# Fitting a minibinder to a MarR family regulator

A phenylalanine on the target's first helix stands out in this site, ringed by greasy side chains from the binder. The target is a MarR family winged helix-turn-helix transcriptional regulator from Thermotogaceae, and the binder is a 65-residue helical protein. All structures and binding verdicts here are computed, and none has been checked by experiment.

Target: MNESSILKKFFMVQRLQFQILHKELEKHGIHPGQPPMLMIVANHEGITQNRIAEELNVKPATVAIMLRRMERAGLIRREQDEKDRRLQRVYLTEKGKLYCDFLKQHSQSMETVITKGFTDPEKKQLESFLSRIITNLENHLRGEVND

Starting binder: GKSYAFLMFMGLFLVDQYFEEKGLPEPSSKREFDLAERFTMSVSDDATIDELFELAEKHFDKILN

A model of the two together, with the target as the first chain:
Amino acid sequence: MNESSILKKFFMVQRLQFQILHKELEKHGIHPGQPPMLMIVANHEGITQNRIAEELNVKPATVAIMLRRMERAGLIRREQDEKDRRLQRVYLTEKGKLYCDFLKQHSQSMETVITKGFTDPEKKQLESFLSRIITNLENHLRGEVND
Amino acid sequence: GKSYAFLMFMGLFLVDQYFEEKGLPEPSSKREFDLAERFTMSVSDDATIDELFELAEKHFDKILN
């Protein structure tokens, strides 16, 4: 680990990107602690709790904890289904929509930040190197399966 | 393997969950980040979300008494 410059740089990039996001969220008064289900709701408003548990492969009790926290934070709201009172459907609030939009916009802006000062050929070559790394890792995983 | 960002979002959530559950005052932003990062570094990146909940309680109980 201490000898790998490339892997250390990957870790540093990820950590720095998250630190930037964390600082921007705090600057805008948005608490950064949120479970991954927020984006699931954003893509499937009206999704049931059971469906969320299935998509995340987690226990229903764990989903309930996460939803309660997100509801208290004002990011989601829940509605009882009109036809089946046992079903709870989950929707984003306006605050939840703004939070998800912020995350999306931040992700897009980070692309520009990390390549600032790169020429078009340099960006192309970096993308090519990263694609080759991805391919090498995918091939490695496939080799383990085929053995 | 879960990404660094995924684990950090979960870690920050789990710090908040722990402090709220224990009735502790909300930590400073810096302390929250440090606690979440230490937790994230202590777990496997293939831990399930259910496992992260269990591990976090044990982890923070040990550190925060």

Each mutant is made from the running best, initially the starting binder, and compared with it. Replaced residues belong to the binder, and the partners they touch belong to the target.

## The hydrophobic surfaces around target P35 and F18

What does F13R do, given that F13 lies against G33, P35, M66 and R69?

Prediction: The mutant is far less likely to bind, by the model, and has no reliable placement. Arginine probably suits this spot poorly because it brings positive charge onto a mostly nonpolar patch beside target R69.

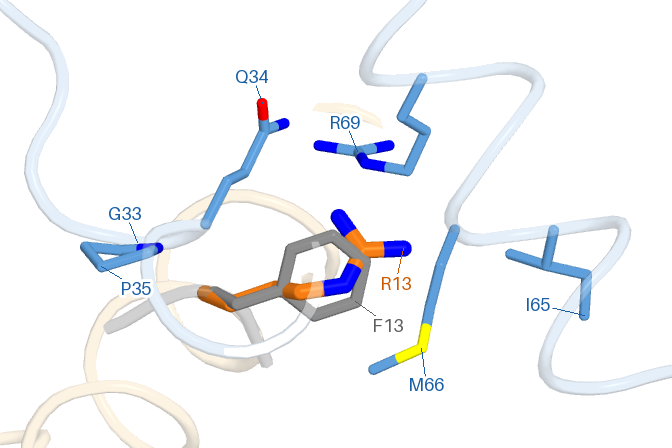
F13R beside G33, P35, M66 and R69, with the old side chain gray, the new one orange and target residues blue. The close-ups each come from a single predicted structure, whose polar contacts are dashed; a bond that most other predictions lack is treated as absent in the text.

Y4 spans F11, Q14, R15 and the central phenylalanine, F18. How does Y4L fare?

Prediction: It is predicted to bind far worse. Leucine reaches only Q14, suggesting that this stretch of helix needs the breadth of a ring.

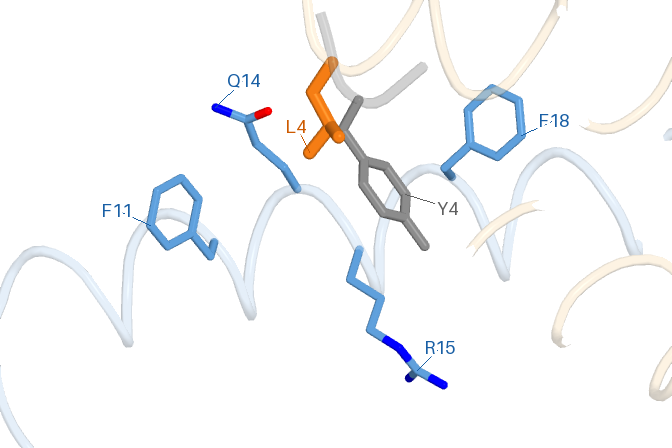
Y4L with target F11, Q14, R15 and F18.

F9 touches F18 and L21, F33 touches F18, Q19 and H22, and F53 touches T62, I65 and M66. What follows from F9Y/F33S/F53Q?

Prediction: The combination is predicted to be very harmful, and no dependable complex emerges. Losing two aromatic rings is a plausible cause, though the replacements cannot be judged separately.

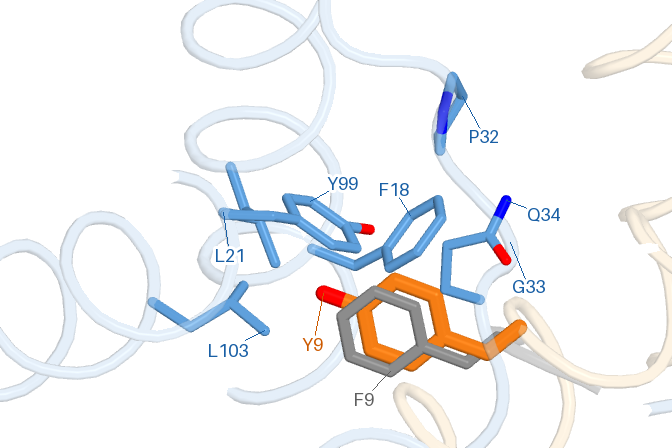
F9Y near target F18, L21 and Y99.

What about F6I/M41L/I49L, where F6 meets P36, M41 meets F11, and I49 meets L56 and V58?

Prediction: This mutant is predicted to bind worse. Both leucines keep their partners, but I6 finds no steady one, and binder M10 loses target P35 and P36. Thinner coverage of these prolines may be responsible.

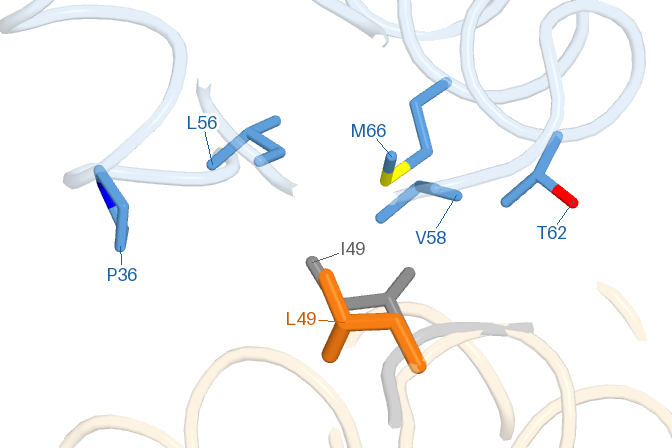
I49L with target P36, L56 and V58.

## The region around target H22 and G33

What happens with F9E, which puts an acid where a ring touches F18 and L21?

Prediction: It is more likely to bind, by the model, and becomes the running best. E9 still touches F18 and forms hydrogen bonds with H22, Y99 and the backbone of G33 and Q34. This apparently greasy site seems to hold polar groups that phenylalanine cannot satisfy.

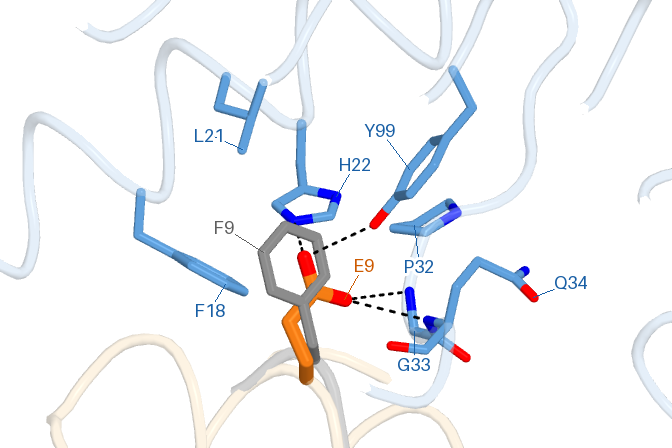
F9E among target F18, H22, G33, Q34 and Y99.

L12 rests on F18, P32 and G33. What is the effect of L12F?

Prediction: The replacement is predicted to be harmful, and L12 stays. The ring adds H22, while binder D16 loses its packing against target R69 and binder E32 its hydrogen bond to target H31. The bulk may shift the fit, but the contacts give no clear explanation.

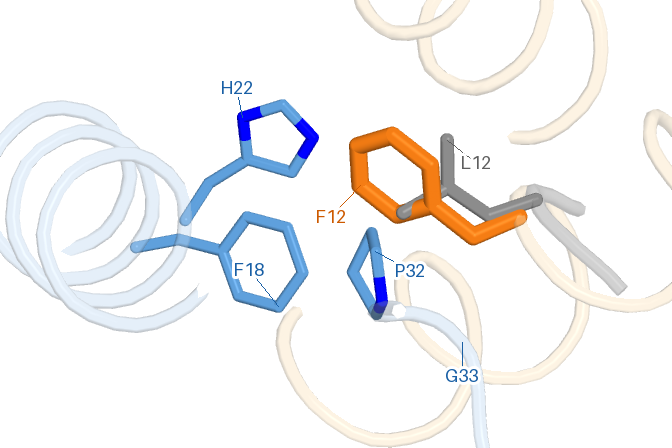
L12F with target F18, H22, P32 and G33.

E9 bonds to H22, Y99 and the G33–Q34 backbone. How does E9D compare?

Prediction: It is predicted to be harmless but no gain, so E9 stays. The shorter aspartate touches G33 and keeps only the hydrogen bond to H22. Negative charge may matter more here than the full network.

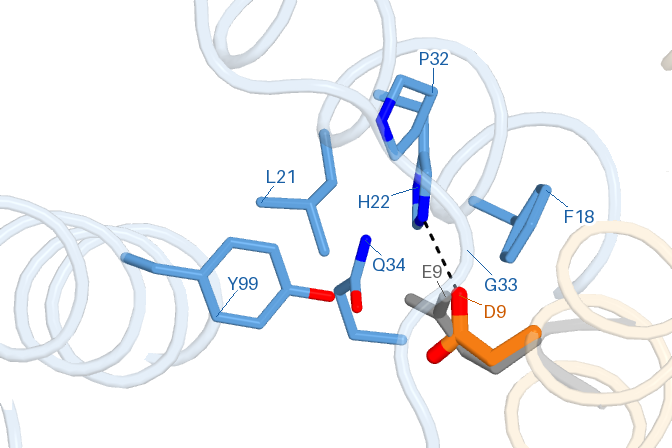
E9D near target H22, G33, Q34 and Y99.

## The flanks near target V58, R69 and H31

I49 sits against L56, V58 and M66. What does I49Y bring?

Prediction: The mutant is less likely to bind, by the model, and is set aside. Tyrosine touches the same residues, so its extra size appears to gain nothing in this setting. The contacts leave the decline itself unexplained.

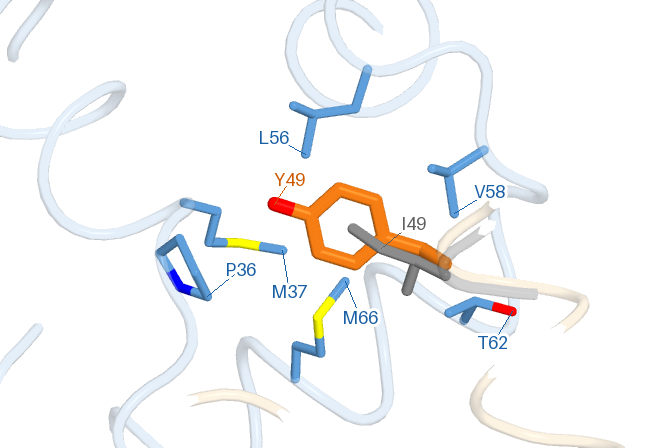
I49Y with target L56, V58 and M66.

Q17 only grazes I65 and R69. What comes of Q17M?

Prediction: It is predicted to bind about as well, and Q17 remains. Methionine settles against R69 as binder D16 loses its packing there, perhaps an even trade.

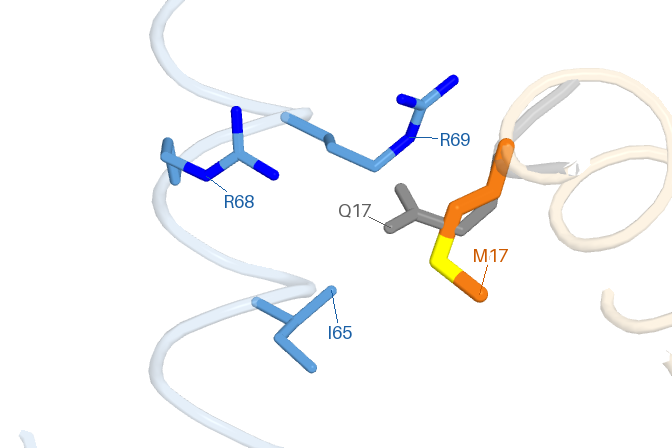
Q17M beside target I65 and R69.

A5 skims F18, Q17 skims I65 and R69, and E32 hydrogen-bonds to H31. How does A5L/Q17Y/E32R fare?

Prediction: This mutant is predicted to bind better and becomes the running best. L5 presses on F18, Y17 covers I65 and R69, and R32 keeps the H31 bond while adding one to the P32 backbone. Fuller contact at the edges plausibly outweighs the lost salt bridge from binder D16 to target R69, though no single replacement can be credited.

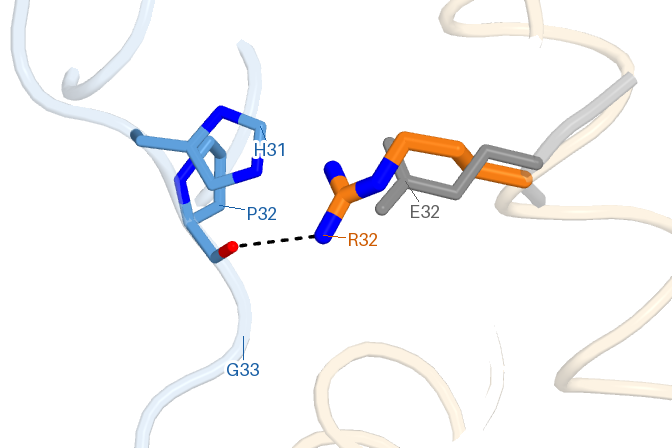
E32R with target H31, P32 and G33.

## Across the site, from target R15 to K59

M10 lies on P35 and P36, S29 hydrogen-bonds to E26, and F53 covers T62, I65 and M66. What does M10K/S29Y/F53M do?

Prediction: The set is predicted to be very harmful, leaving no trustworthy binding pose. A charge against the prolines or the loss of the F53 ring could each contribute.

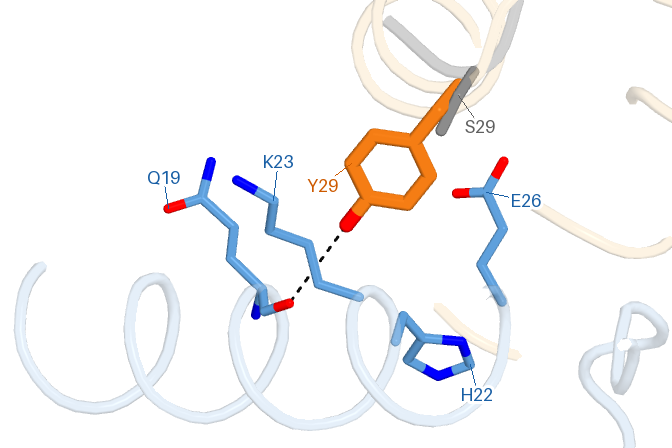
S29Y near target H22, K23 and E26.

What about E9Q, which puts an amide in place of the acid bonded to H22, Y99 and the G33–Q34 backbone?

Prediction: It is predicted to bind worse. Q9 loses those bonds and only brushes its neighbours. Since aspartate is tolerated and the similarly sized glutamine is not, the carboxylate seems to be what counts.

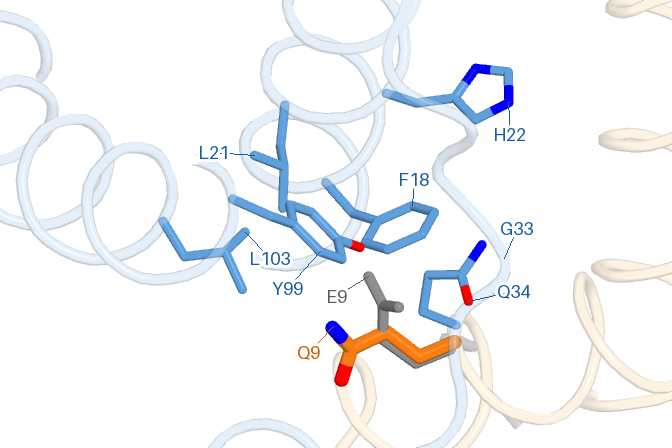
E9Q among target H22, G33, Q34 and Y99.

F6 touches P36, F33 touches R15, F18 and Q19, and D50 sits by V58, bonding to T62 and the K59 backbone. What follows from F6E/F33L/D50N?

Prediction: By the model, this mutant is less likely to bind. E6 has no steady partner, L33 touches F18 and H22, and N50 loses the T62 bond. Any of these changes may share the cost.

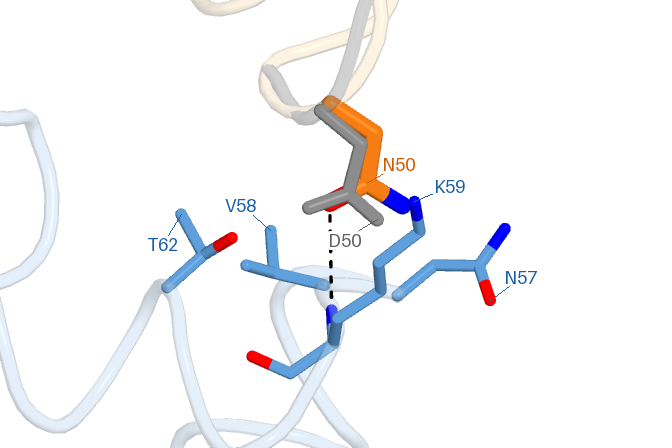
D50N with target V58, K59 and T62.

L12 touches F18 and G33, R32 bonds to H31 and the P32 backbone, and E37 forms a salt bridge with R15. How does L12A/R32L/E37N compare?

Prediction: It is predicted to bind far worse. A12 hardly reaches G33, L32 merely leans on P32, and N37 makes no lasting contact. Binder E9 also loses its bonds to the target backbone, suggesting that the loosening spreads.

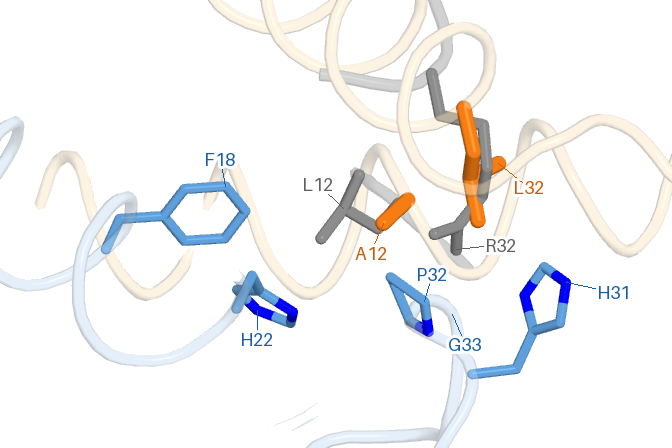
R32L and L12A near target F18, H31, P32 and G33.

L12 meets F18 and G33, E37 pairs with R15, and I49 meets P36, L56, V58 and M66. What is the effect of L12F/E37F/I49Y?

Prediction: The combination is predicted to bind better and becomes the running best. F12 touches F18 and H22, F37 finds F11, and Y49 now also reaches M37 and hydrogen-bonds to its backbone.

L12F and I49Y are each predicted to be harmful alone in the earlier design. E37F, the intervening A5L/Q17Y/E32R, or both may let the rings seat differently, but these mutants cannot tell us which.

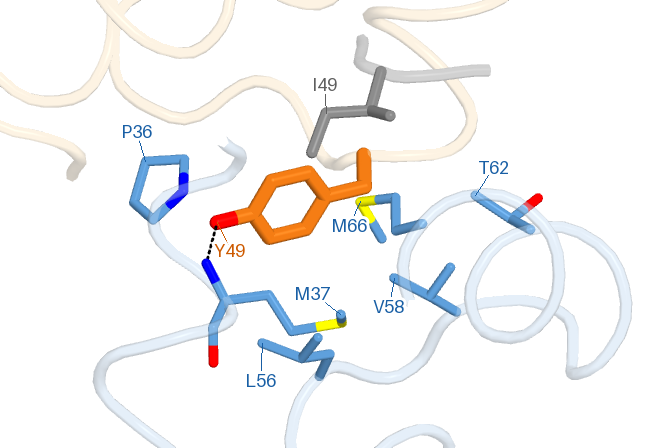
I49Y with target P36, M37, L56, V58 and M66.

M8 touches only F18. What does M8V change?

Prediction: The replacement is predicted to be neutral, and M8 is kept. Valine still reaches F18, so a smaller hydrophobic side chain appears sufficient.

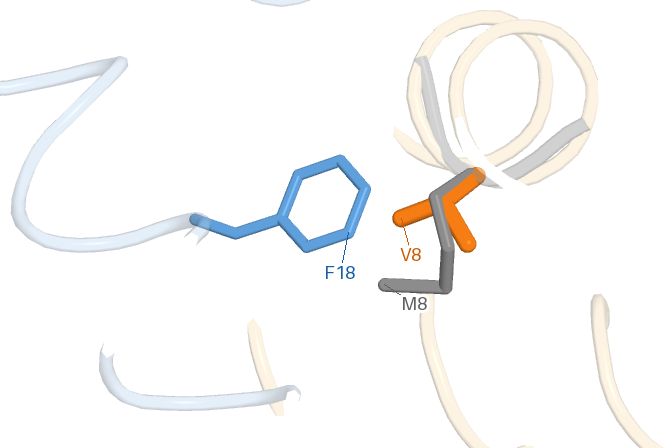
M8V beside target F18.

E9 bonds to H22, Y99 and the G33 backbone, F12 touches F18 and H22, and R32 bonds to the P32 backbone. How does E9Q/F12L/R32T fare?

Prediction: It is far less likely to bind, by the model. Q9 keeps the Y99 and G33 bonds but not the one to H22, L12 leaves F18, and T32 has no steady partner. Binder Y4 also lets go of target Q14 and F18. The result fits a preference for an acid at position 9 without isolating it.

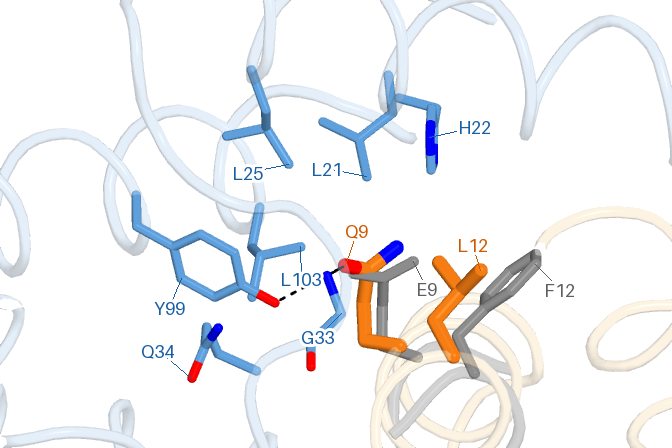
E9Q and F12L near target H22, G33 and Y99.

## The whole interface

The best design overall carries A5L/F9E/L12F/Q17Y/E32R/E37F/I49Y. It is predicted to bind far better than the starting binder, with a confidently modelled interface.

Final binder: GKSYLFLMEMGFFLVDYYFEEKGLPEPSSKRRFDLAFRFTMSVSDDATYDELFELAEKHFDKILN

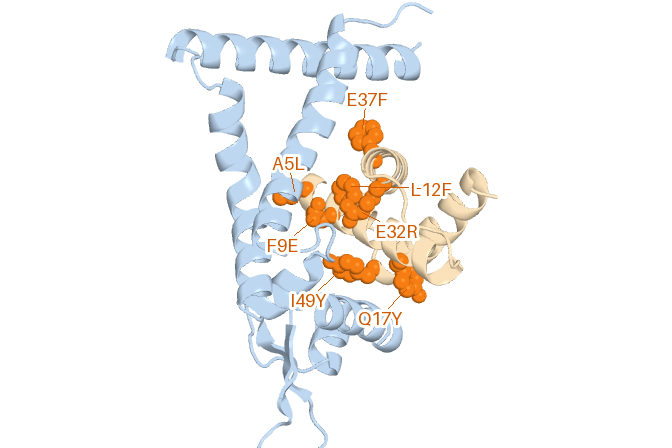
The final complex, with the target pale blue, the binder pale orange and side chains that differ from the start as orange spheres.

The predictions favor a binder that surrounds a well-placed acid with broad hydrophobic contact. Single replacements give the clearest guidance: a carboxylate at binder position 9 facing target H22 and Y99, tyrosine over leucine at position 4 beside target Q14 and F18, and phenylalanine over arginine at position 13 against target P35 and M66. At position 8, either methionine or valine serves.

Support for the rest comes from combinations. Binder L5, F12, F33 and F37 cover the target's F11–H22 stretch, F6 and M10 cover its P35–P36 prolines, and Y17, Y49 and F53 cover the surface formed by its L56, V58, I65 and M66. At the edges, binder R32 bonds to the target's P32 backbone, and binder D50 to its T62 and K59 backbone.

The predictions argue against neutralizing position 9, putting positive charge at position 13, or stripping the rings from positions 4, 6, 33 and 53. Larger rings at positions 12 and 49 are favored only in combination, so they should be judged together with the rest of the design.